Student: Which surface of the target does the binder cover? The target is an NlpE C-terminal OB domain-containing protein from an unclassified Acidovorax, possibly just one domain of it, and the binder is a 79-residue minibinder.

Target sequence: MRWPAMGMAAGLACVLSGCALTGAAGYPPSASRVLAVPADLPTPRLFDCAAASLARMSEASSAWPGIMRRDDAQGLLESGHFPEWNRSGFRMRIERPPGGGEATLTLKAGGAYLADLGAAQAMNDFEAVLRPCIGAAGGGRTQG

Starting binder: SEEEFEEDFREFDGYLRRFLRREGLEGEYPELRREGRRLFRKVQSYLRENIPEDEYEEELEEVAEDIVEILLRRRRRRQ

Tutor: It covers target loops bearing Y27, P29, S62, W85, N86 and S88, plus a helical stretch from A112 to D116. The binder meets them with its second and third helices and the loop between. All structures and binding effects here are computed predictions, not experimental findings. Each trial is compared with the template, the best design up to that point.

Student: The first trial changes the binder's V to G at position 63 and I to P at position 70, both in helix 3. V63 grazes the target's A112, while I70 rests on A112, Y113 and D116. Is predicted binding preserved, improved or reduced?

Tutor: Greatly reduced. No reliable pose emerges. Glycine and proline both tend to destabilize helices, so either could undermine this one.

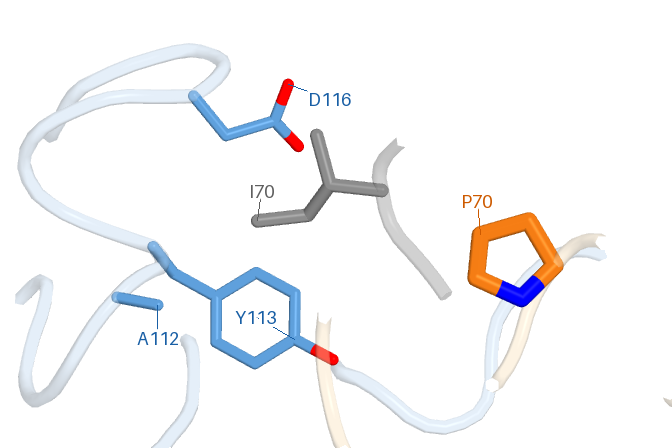
I to P at binder position 70, near the target's A112, Y113 and D116, with the old side chain gray, the new one orange and target residues blue. Throughout, dashed lines are the polar contacts of just the one model drawn; the text counts only contacts that most of the models share.

Student: In the binder's loop, I51 lies against the target's W85. How does I to L at position 51 alter the modelled interaction?

Tutor: It is enhanced, and this becomes the template. L51 reaches the target's Y27 as well as W85. The pose shifts: binder Y46 hydrogen-bonds to the target's G26 backbone, L47 meets Y27 and E55 meets W85, though N50 leaves W85. Leucine branches farther from the backbone, which probably helps it span both rings.

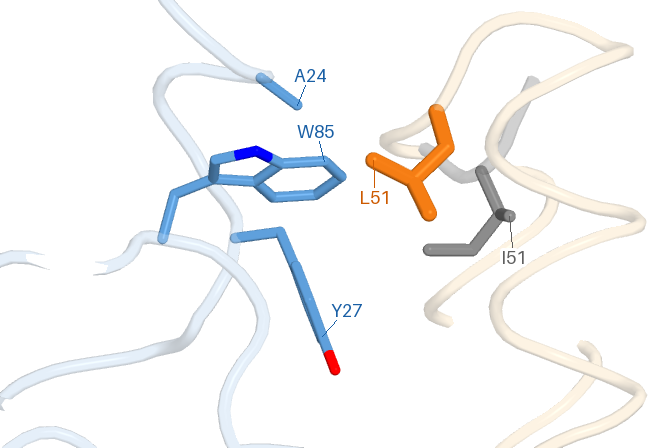
I to L at binder position 51, with the target's A24, Y27 and W85.

Student: Is complex formation predicted to be favoured by E to M at position 59 with I to F at position 70? E59, in helix 3, leans on the target's Y27, and I70 on A112, Y113 and D116.

Tutor: Strongly disfavoured, with no dependable placement of the binder. Phenylalanine may be too bulky there, but the methionine could also be responsible.

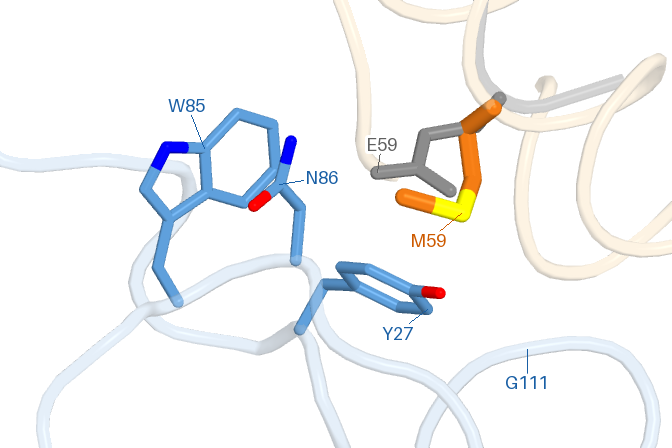
E to M at binder position 59, with the target's Y27, W85 and N86.

Student: Does S to A at position 45, with L to I at position 51, help or hurt? S45, in helix 2, has no lasting target contact, while L51 touches the target's Y27 and W85.

Tutor: It hurts predicted binding. A45 also stays clear of the target, and I51 keeps W85 but loses Y27. This mirrors the earlier gain, so position 51 is the likelier cause.

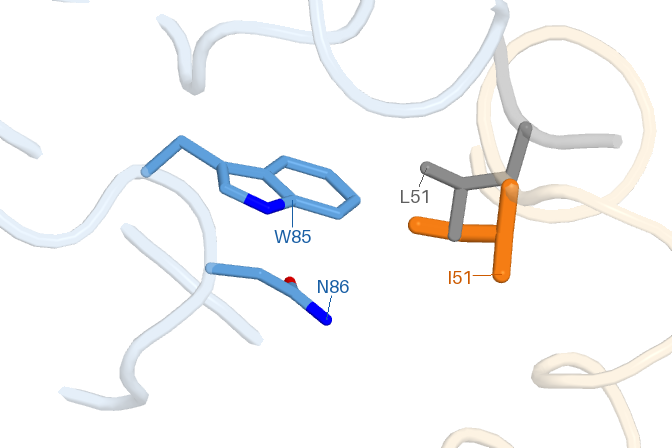
L to I at binder position 51, with the target's W85 and N86.

Student: What happens to predicted binding with L to I at position 47 and I to K at position 67? L47, in helix 2, sits on the target's Y27, and I67, in helix 3, brushes A112.

Tutor: It drops sharply, and the model cannot settle on a pose. Lysine may bring a charge into a nonpolar spot, or isoleucine may fit Y27 poorly.

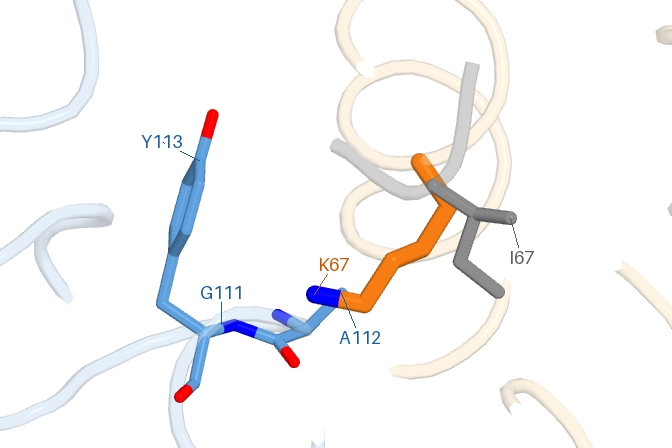
I to K at binder position 67, with the target's G111, A112 and Y113.

Student: In helix 3, D66 hydrogen-bonds to the target's S88 and A112 backbone, and nestles against A112 and Y113. How does D to Y at position 66 alter the interaction?

Tutor: The predicted interaction is greatly diminished, leaving no trustworthy pose. This lone substitution suggests that the site needs a small hydrogen-bonding side chain and cannot accommodate a large ring.

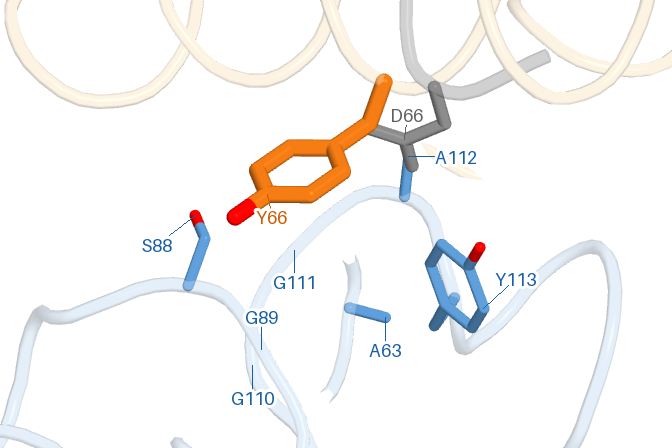
D to Y at binder position 66, with the target's S88, A112 and Y113.

Student: Is the complex favoured by E to R at position 62 and E to M at position 69, both in helix 3? E62 skims the target's N86, and E69 its S62 and Y113.

Tutor: Favoured in the prediction, and both substitutions enter the template. In a shifted pose, R62 hydrogen-bonds to the target's N86 backbone and S88 and lies along R87, while M69 only grazes Y113. The new bonds might matter, as might shedding negative charge, but this pair cannot tell us which.

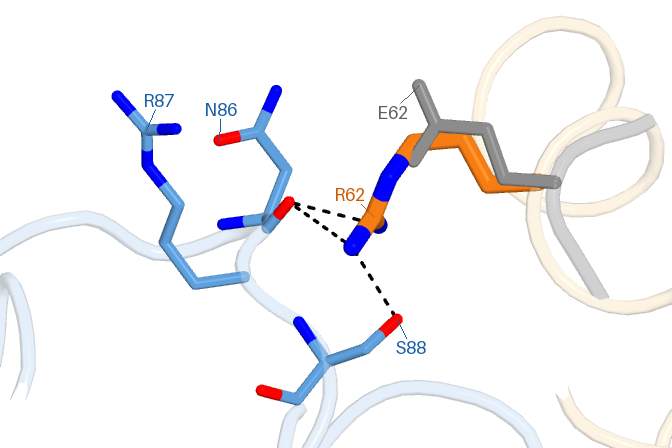
E to R at binder position 62, with the target's N86, R87 and S88.

Student: F40, in helix 2, makes no steady target contact, and L51 touches the target's Y27 and W85. Does F to M at position 40, with L to V at position 51, help or hurt?

Tutor: It hurts badly in the model. The pose moves, although V51 still touches both rings and M40 stays off the target. The contacts alone do not explain the loss.

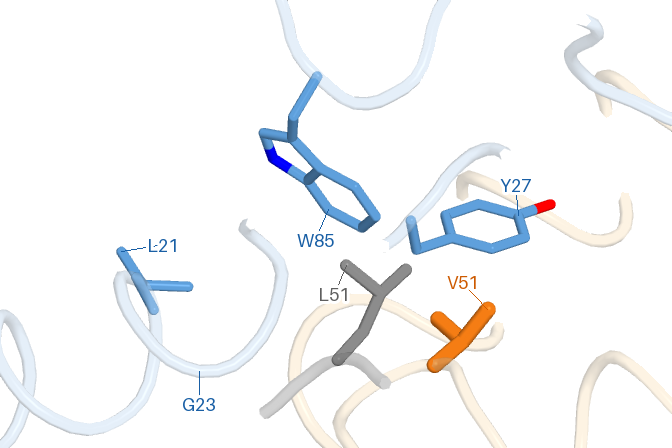
L to V at binder position 51, with the target's G23, Y27 and W85.

Student: Is binding preserved, improved or reduced by V to I at position 43 and E to D at position 57? V43, in helix 2, meets the target's A112, while E57, in helix 3, has no regular partner on the target.

Tutor: Predicted binding is much reduced. I43 touches the target's A115 as well as A112, D57 gains nothing, and the pose shifts. The extra bulk may displace the binder, or aspartate may weaken its helix.

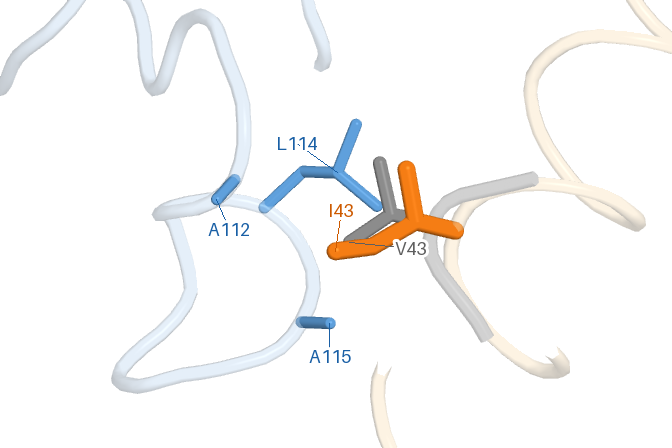
V to I at binder position 43, with the target's A112, L114 and A115.

Student: How do P to Y at position 52 and E to L at position 59 alter the interaction? P52, in the loop, touches the target's G23, and E59 lies against Y27 and hydrogen-bonds to it.

Tutor: The modelled interaction is greatly enhanced, and both are carried forward. L59 packs against the target's Y27, W85 and N86, whereas Y52 has no persistent contact. As the pose adjusts, binder E58 gains W85, Y46 loses Y27 and V63 loses A112. Leucine plausibly suits these aromatic rings better than a charged group does, although Y52 could contribute by reshaping the loop.

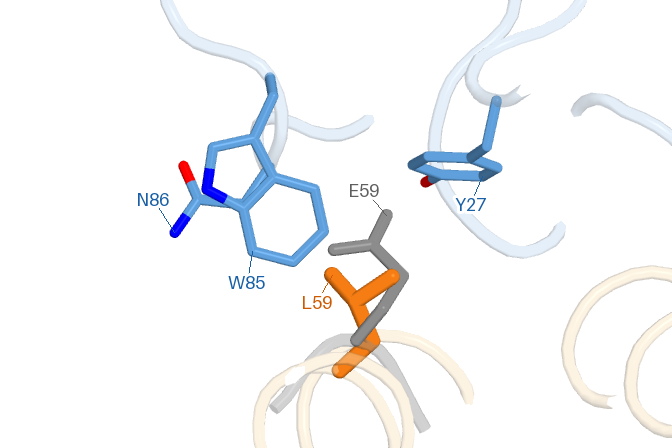
E to L at binder position 59, with the target's Y27, W85 and N86.

Student: Is complex formation favoured by L to Y at position 51 and E to P at position 55? L51 contacts the target's Y27 and W85, and E55, in helix 3, contacts W85.

Tutor: Heavily disfavoured in the prediction, which yields no convincing pose. Tyrosine may crowd the target's rings, and proline may disturb the helix.

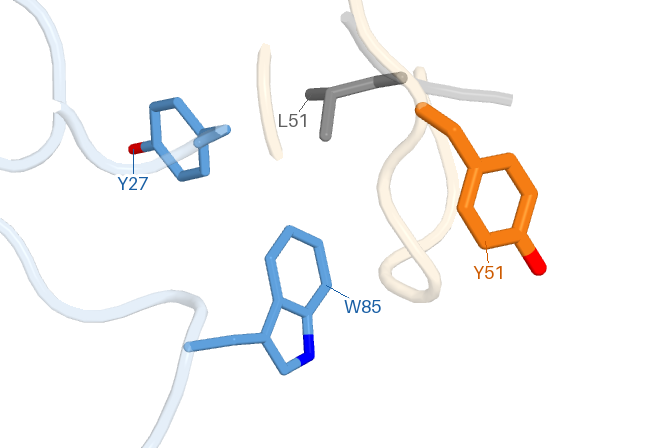
L to Y at binder position 51, with the target's Y27 and W85.

Student: Does L to N at position 47, with L to K at position 59, help or hurt? Both leucines touch the target's Y27, and L59 also reaches W85 and N86.

Tutor: It hurts predicted binding severely, and the binder finds no clear position. Polar side chains probably make poor replacements for this nonpolar cover over Y27, though their separate effects are unknown.

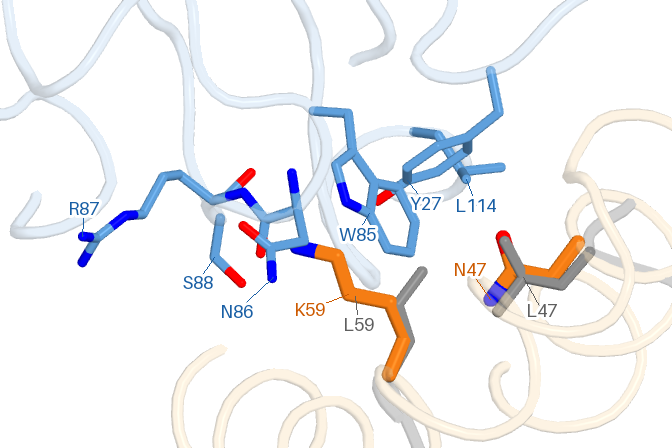
L to K at binder position 59 and L to N at position 47, with the target's Y27, W85 and N86.

Student: R62 now hydrogen-bonds to the target's N86 backbone, rests on S88 and sits near the similarly charged R87. Does R to A at position 62 preserve, improve or reduce binding?

Tutor: Predicted binding is about preserved, and the template keeps R62. A62 just brushes the target's S88, and binder Y46 regains Y27. Arginine therefore seems dispensable, perhaps because repulsion from R87 offsets its hydrogen bond. The earlier gain may have come from removing E62 or from the substitution at position 69.

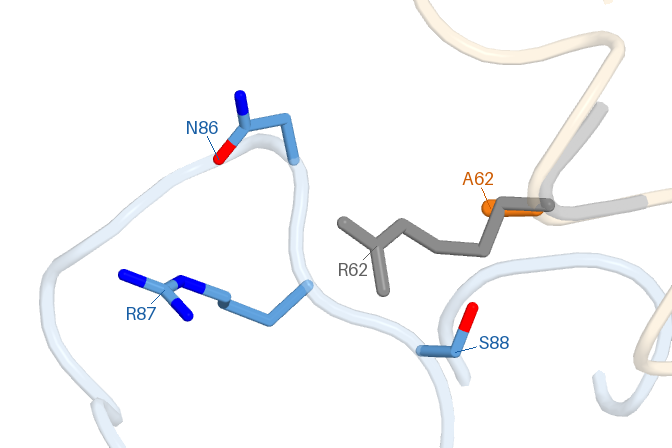
R to A at binder position 62, with the target's N86, R87 and S88.

Student: How is the interaction altered by L to H at position 59 and I to M at position 67? L59 covers the target's Y27, W85 and N86, and I67 packs against A112.

Tutor: It is markedly diminished in the model. H59 keeps Y27 and N86 and bonds to the N86 backbone, but loses W85, while M67 hardly reaches A112. The pose shifts, with binder E58 leaving W85, N50 leaving G26 and Y46 regaining Y27. Poorer nonpolar packing at either position may outweigh the new bond.

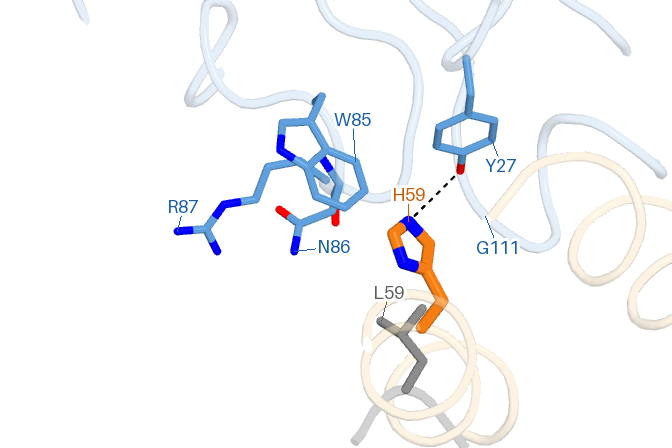
L to H at binder position 59, with the target's Y27, W85 and N86.

Student: R77, late in helix 3, makes glancing contact with the target's A60. Is the complex favoured or disfavoured by R to E at position 77?

Tutor: Neither; predicted formation is essentially unaffected, and the template stands. E77 has no steady target contact, and binder Y46 picks up Y27. This position is probably too peripheral for its charge to matter.

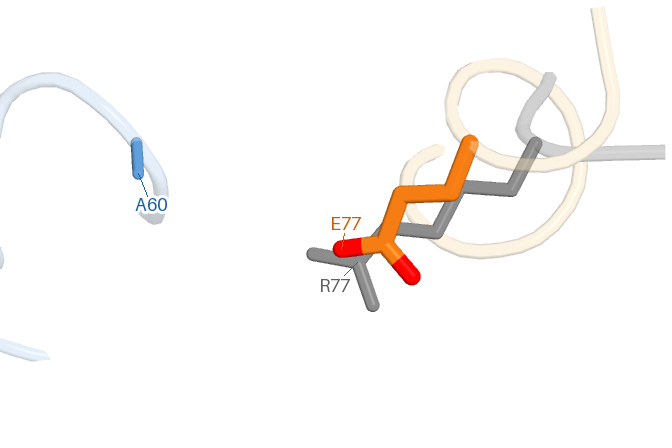
R to E at binder position 77, with the target's A60.

Student: Does L to W at position 51, with E to Y at position 55, help or hurt? Both original residues lean on the target's W85, and L51 on Y27 too.

Tutor: It hurts greatly, with no credible complex predicted. Aromatic rings can stack, but these additions may simply lack room.

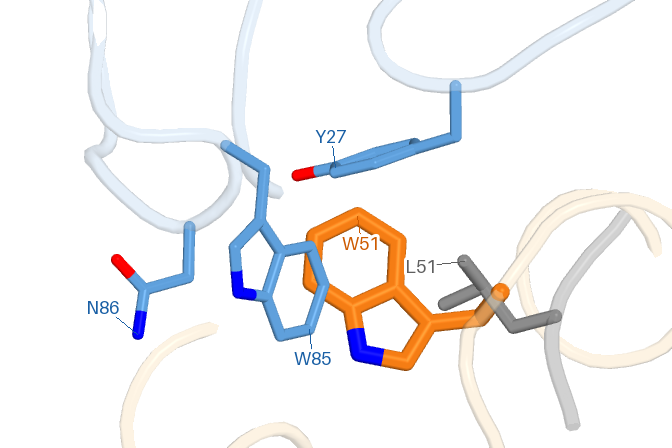
L to W at binder position 51, with the target's Y27, W85 and N86.

Student: What of predicted binding after E to K at position 55 and I to L at position 70? E55 touches the target's W85, and I70 its A112, Y113 and D116.

Tutor: It is sharply reduced. Yet both new residues keep those partners, and binder R73 adds a hydrogen bond to the target's S61. The contacts leave this unexplained; the charge reversal or leucine's different shape could be responsible.

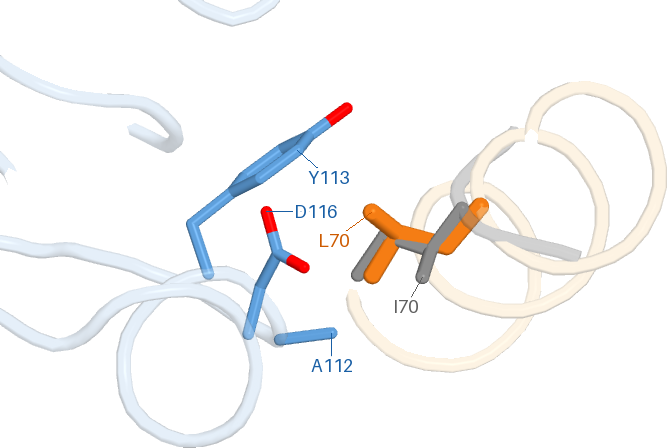
I to L at binder position 70, with the target's A112, Y113 and D116.

Student: How do L to V at position 51 and I to Y at position 70 alter the interaction? L51 spans the target's Y27 and W85, and I70 lies on A112, Y113 and D116.

Tutor: It is greatly diminished in the prediction, and the pose becomes uncertain. Valine may be too short and tyrosine too large, so both ends of the interface could suffer.

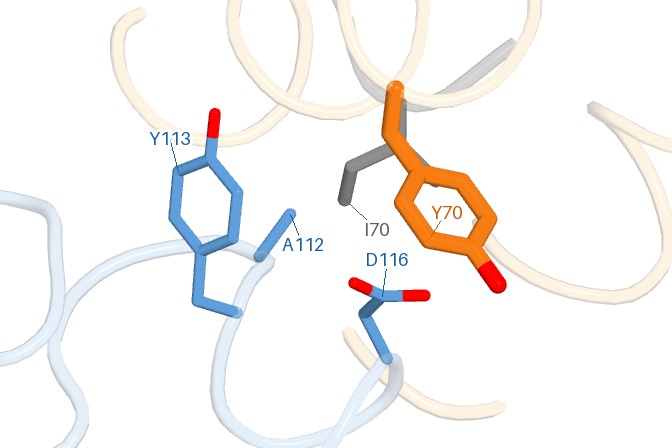
I to Y at binder position 70, with the target's A112, Y113 and D116.

Student: L39, in helix 2, lightly touches the target's A115. Is complex formation favoured by L to Y at position 39?

Tutor: Disfavoured, according to the model. Y39 hydrogen-bonds to the backbone at the target's A112 and D116 and packs against both and A115. Those contacts do not account for the decline, a reminder that more contact need not mean a better design.

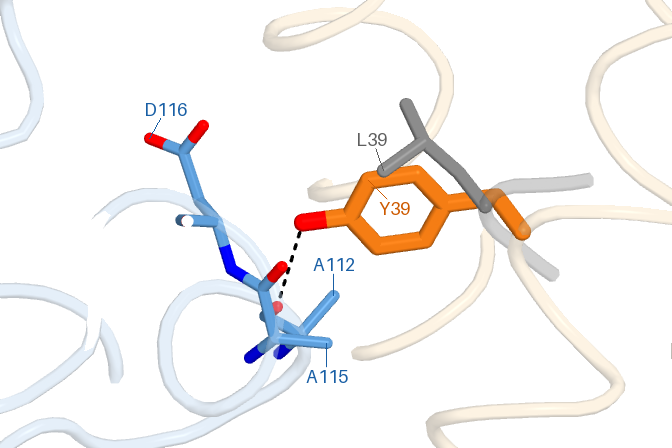
L to Y at binder position 39, with the target's A112, A115 and D116.

Student: Which design is best overall?

Tutor: The template carrying I to L at position 51, P to Y at 52, E to L at 59, E to R at 62 and E to M at 69. Its interface is confidently modelled, and it is predicted to bind far better than the starting design.

Final binder: SEEEFEEDFREFDGYLRRFLRREGLEGEYPELRREGRRLFRKVQSYLRENLYEDEYEELLERVAEDIVMILLRRRRRRQ

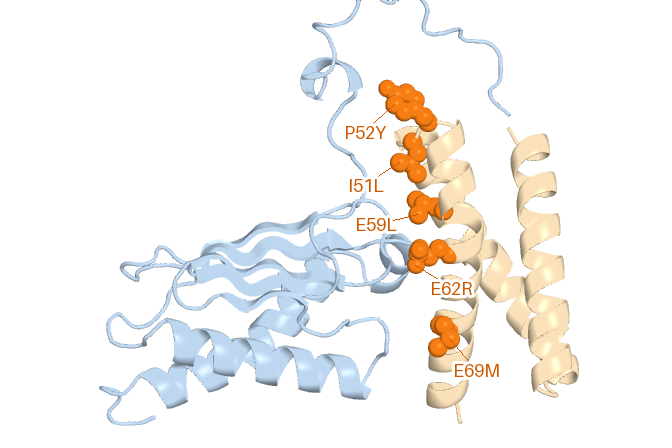
The whole final complex, with the target pale blue, the binder pale orange and side chains that differ from the start as orange spheres.

Student: What does this target want from a binder?

Tutor: The predictions favour nonpolar packing around the target's Y27 and W85, supplied by binder leucines at 47, 51 and 59, with the cleanest evidence at 51. At the target's helical stretch, they favour keeping binder V43, I67 and I70 against A112, although these were only changed in pairs. The clearest polar requirement is a small residue, D66, bonding to the target's S88 and A112 backbone. Binder R73 and R74 form salt bridges with the target's D116, and Y46 bonds to its G26 backbone, but none of them was varied.

Binder positions 62 and 77 appear tolerant. The predictions argue against tyrosine at 39 or 66 and, less certainly because the substitutions were paired, against large rings at 51 or 70, polar residues at 47 or 59, and glycine or proline in helix 3.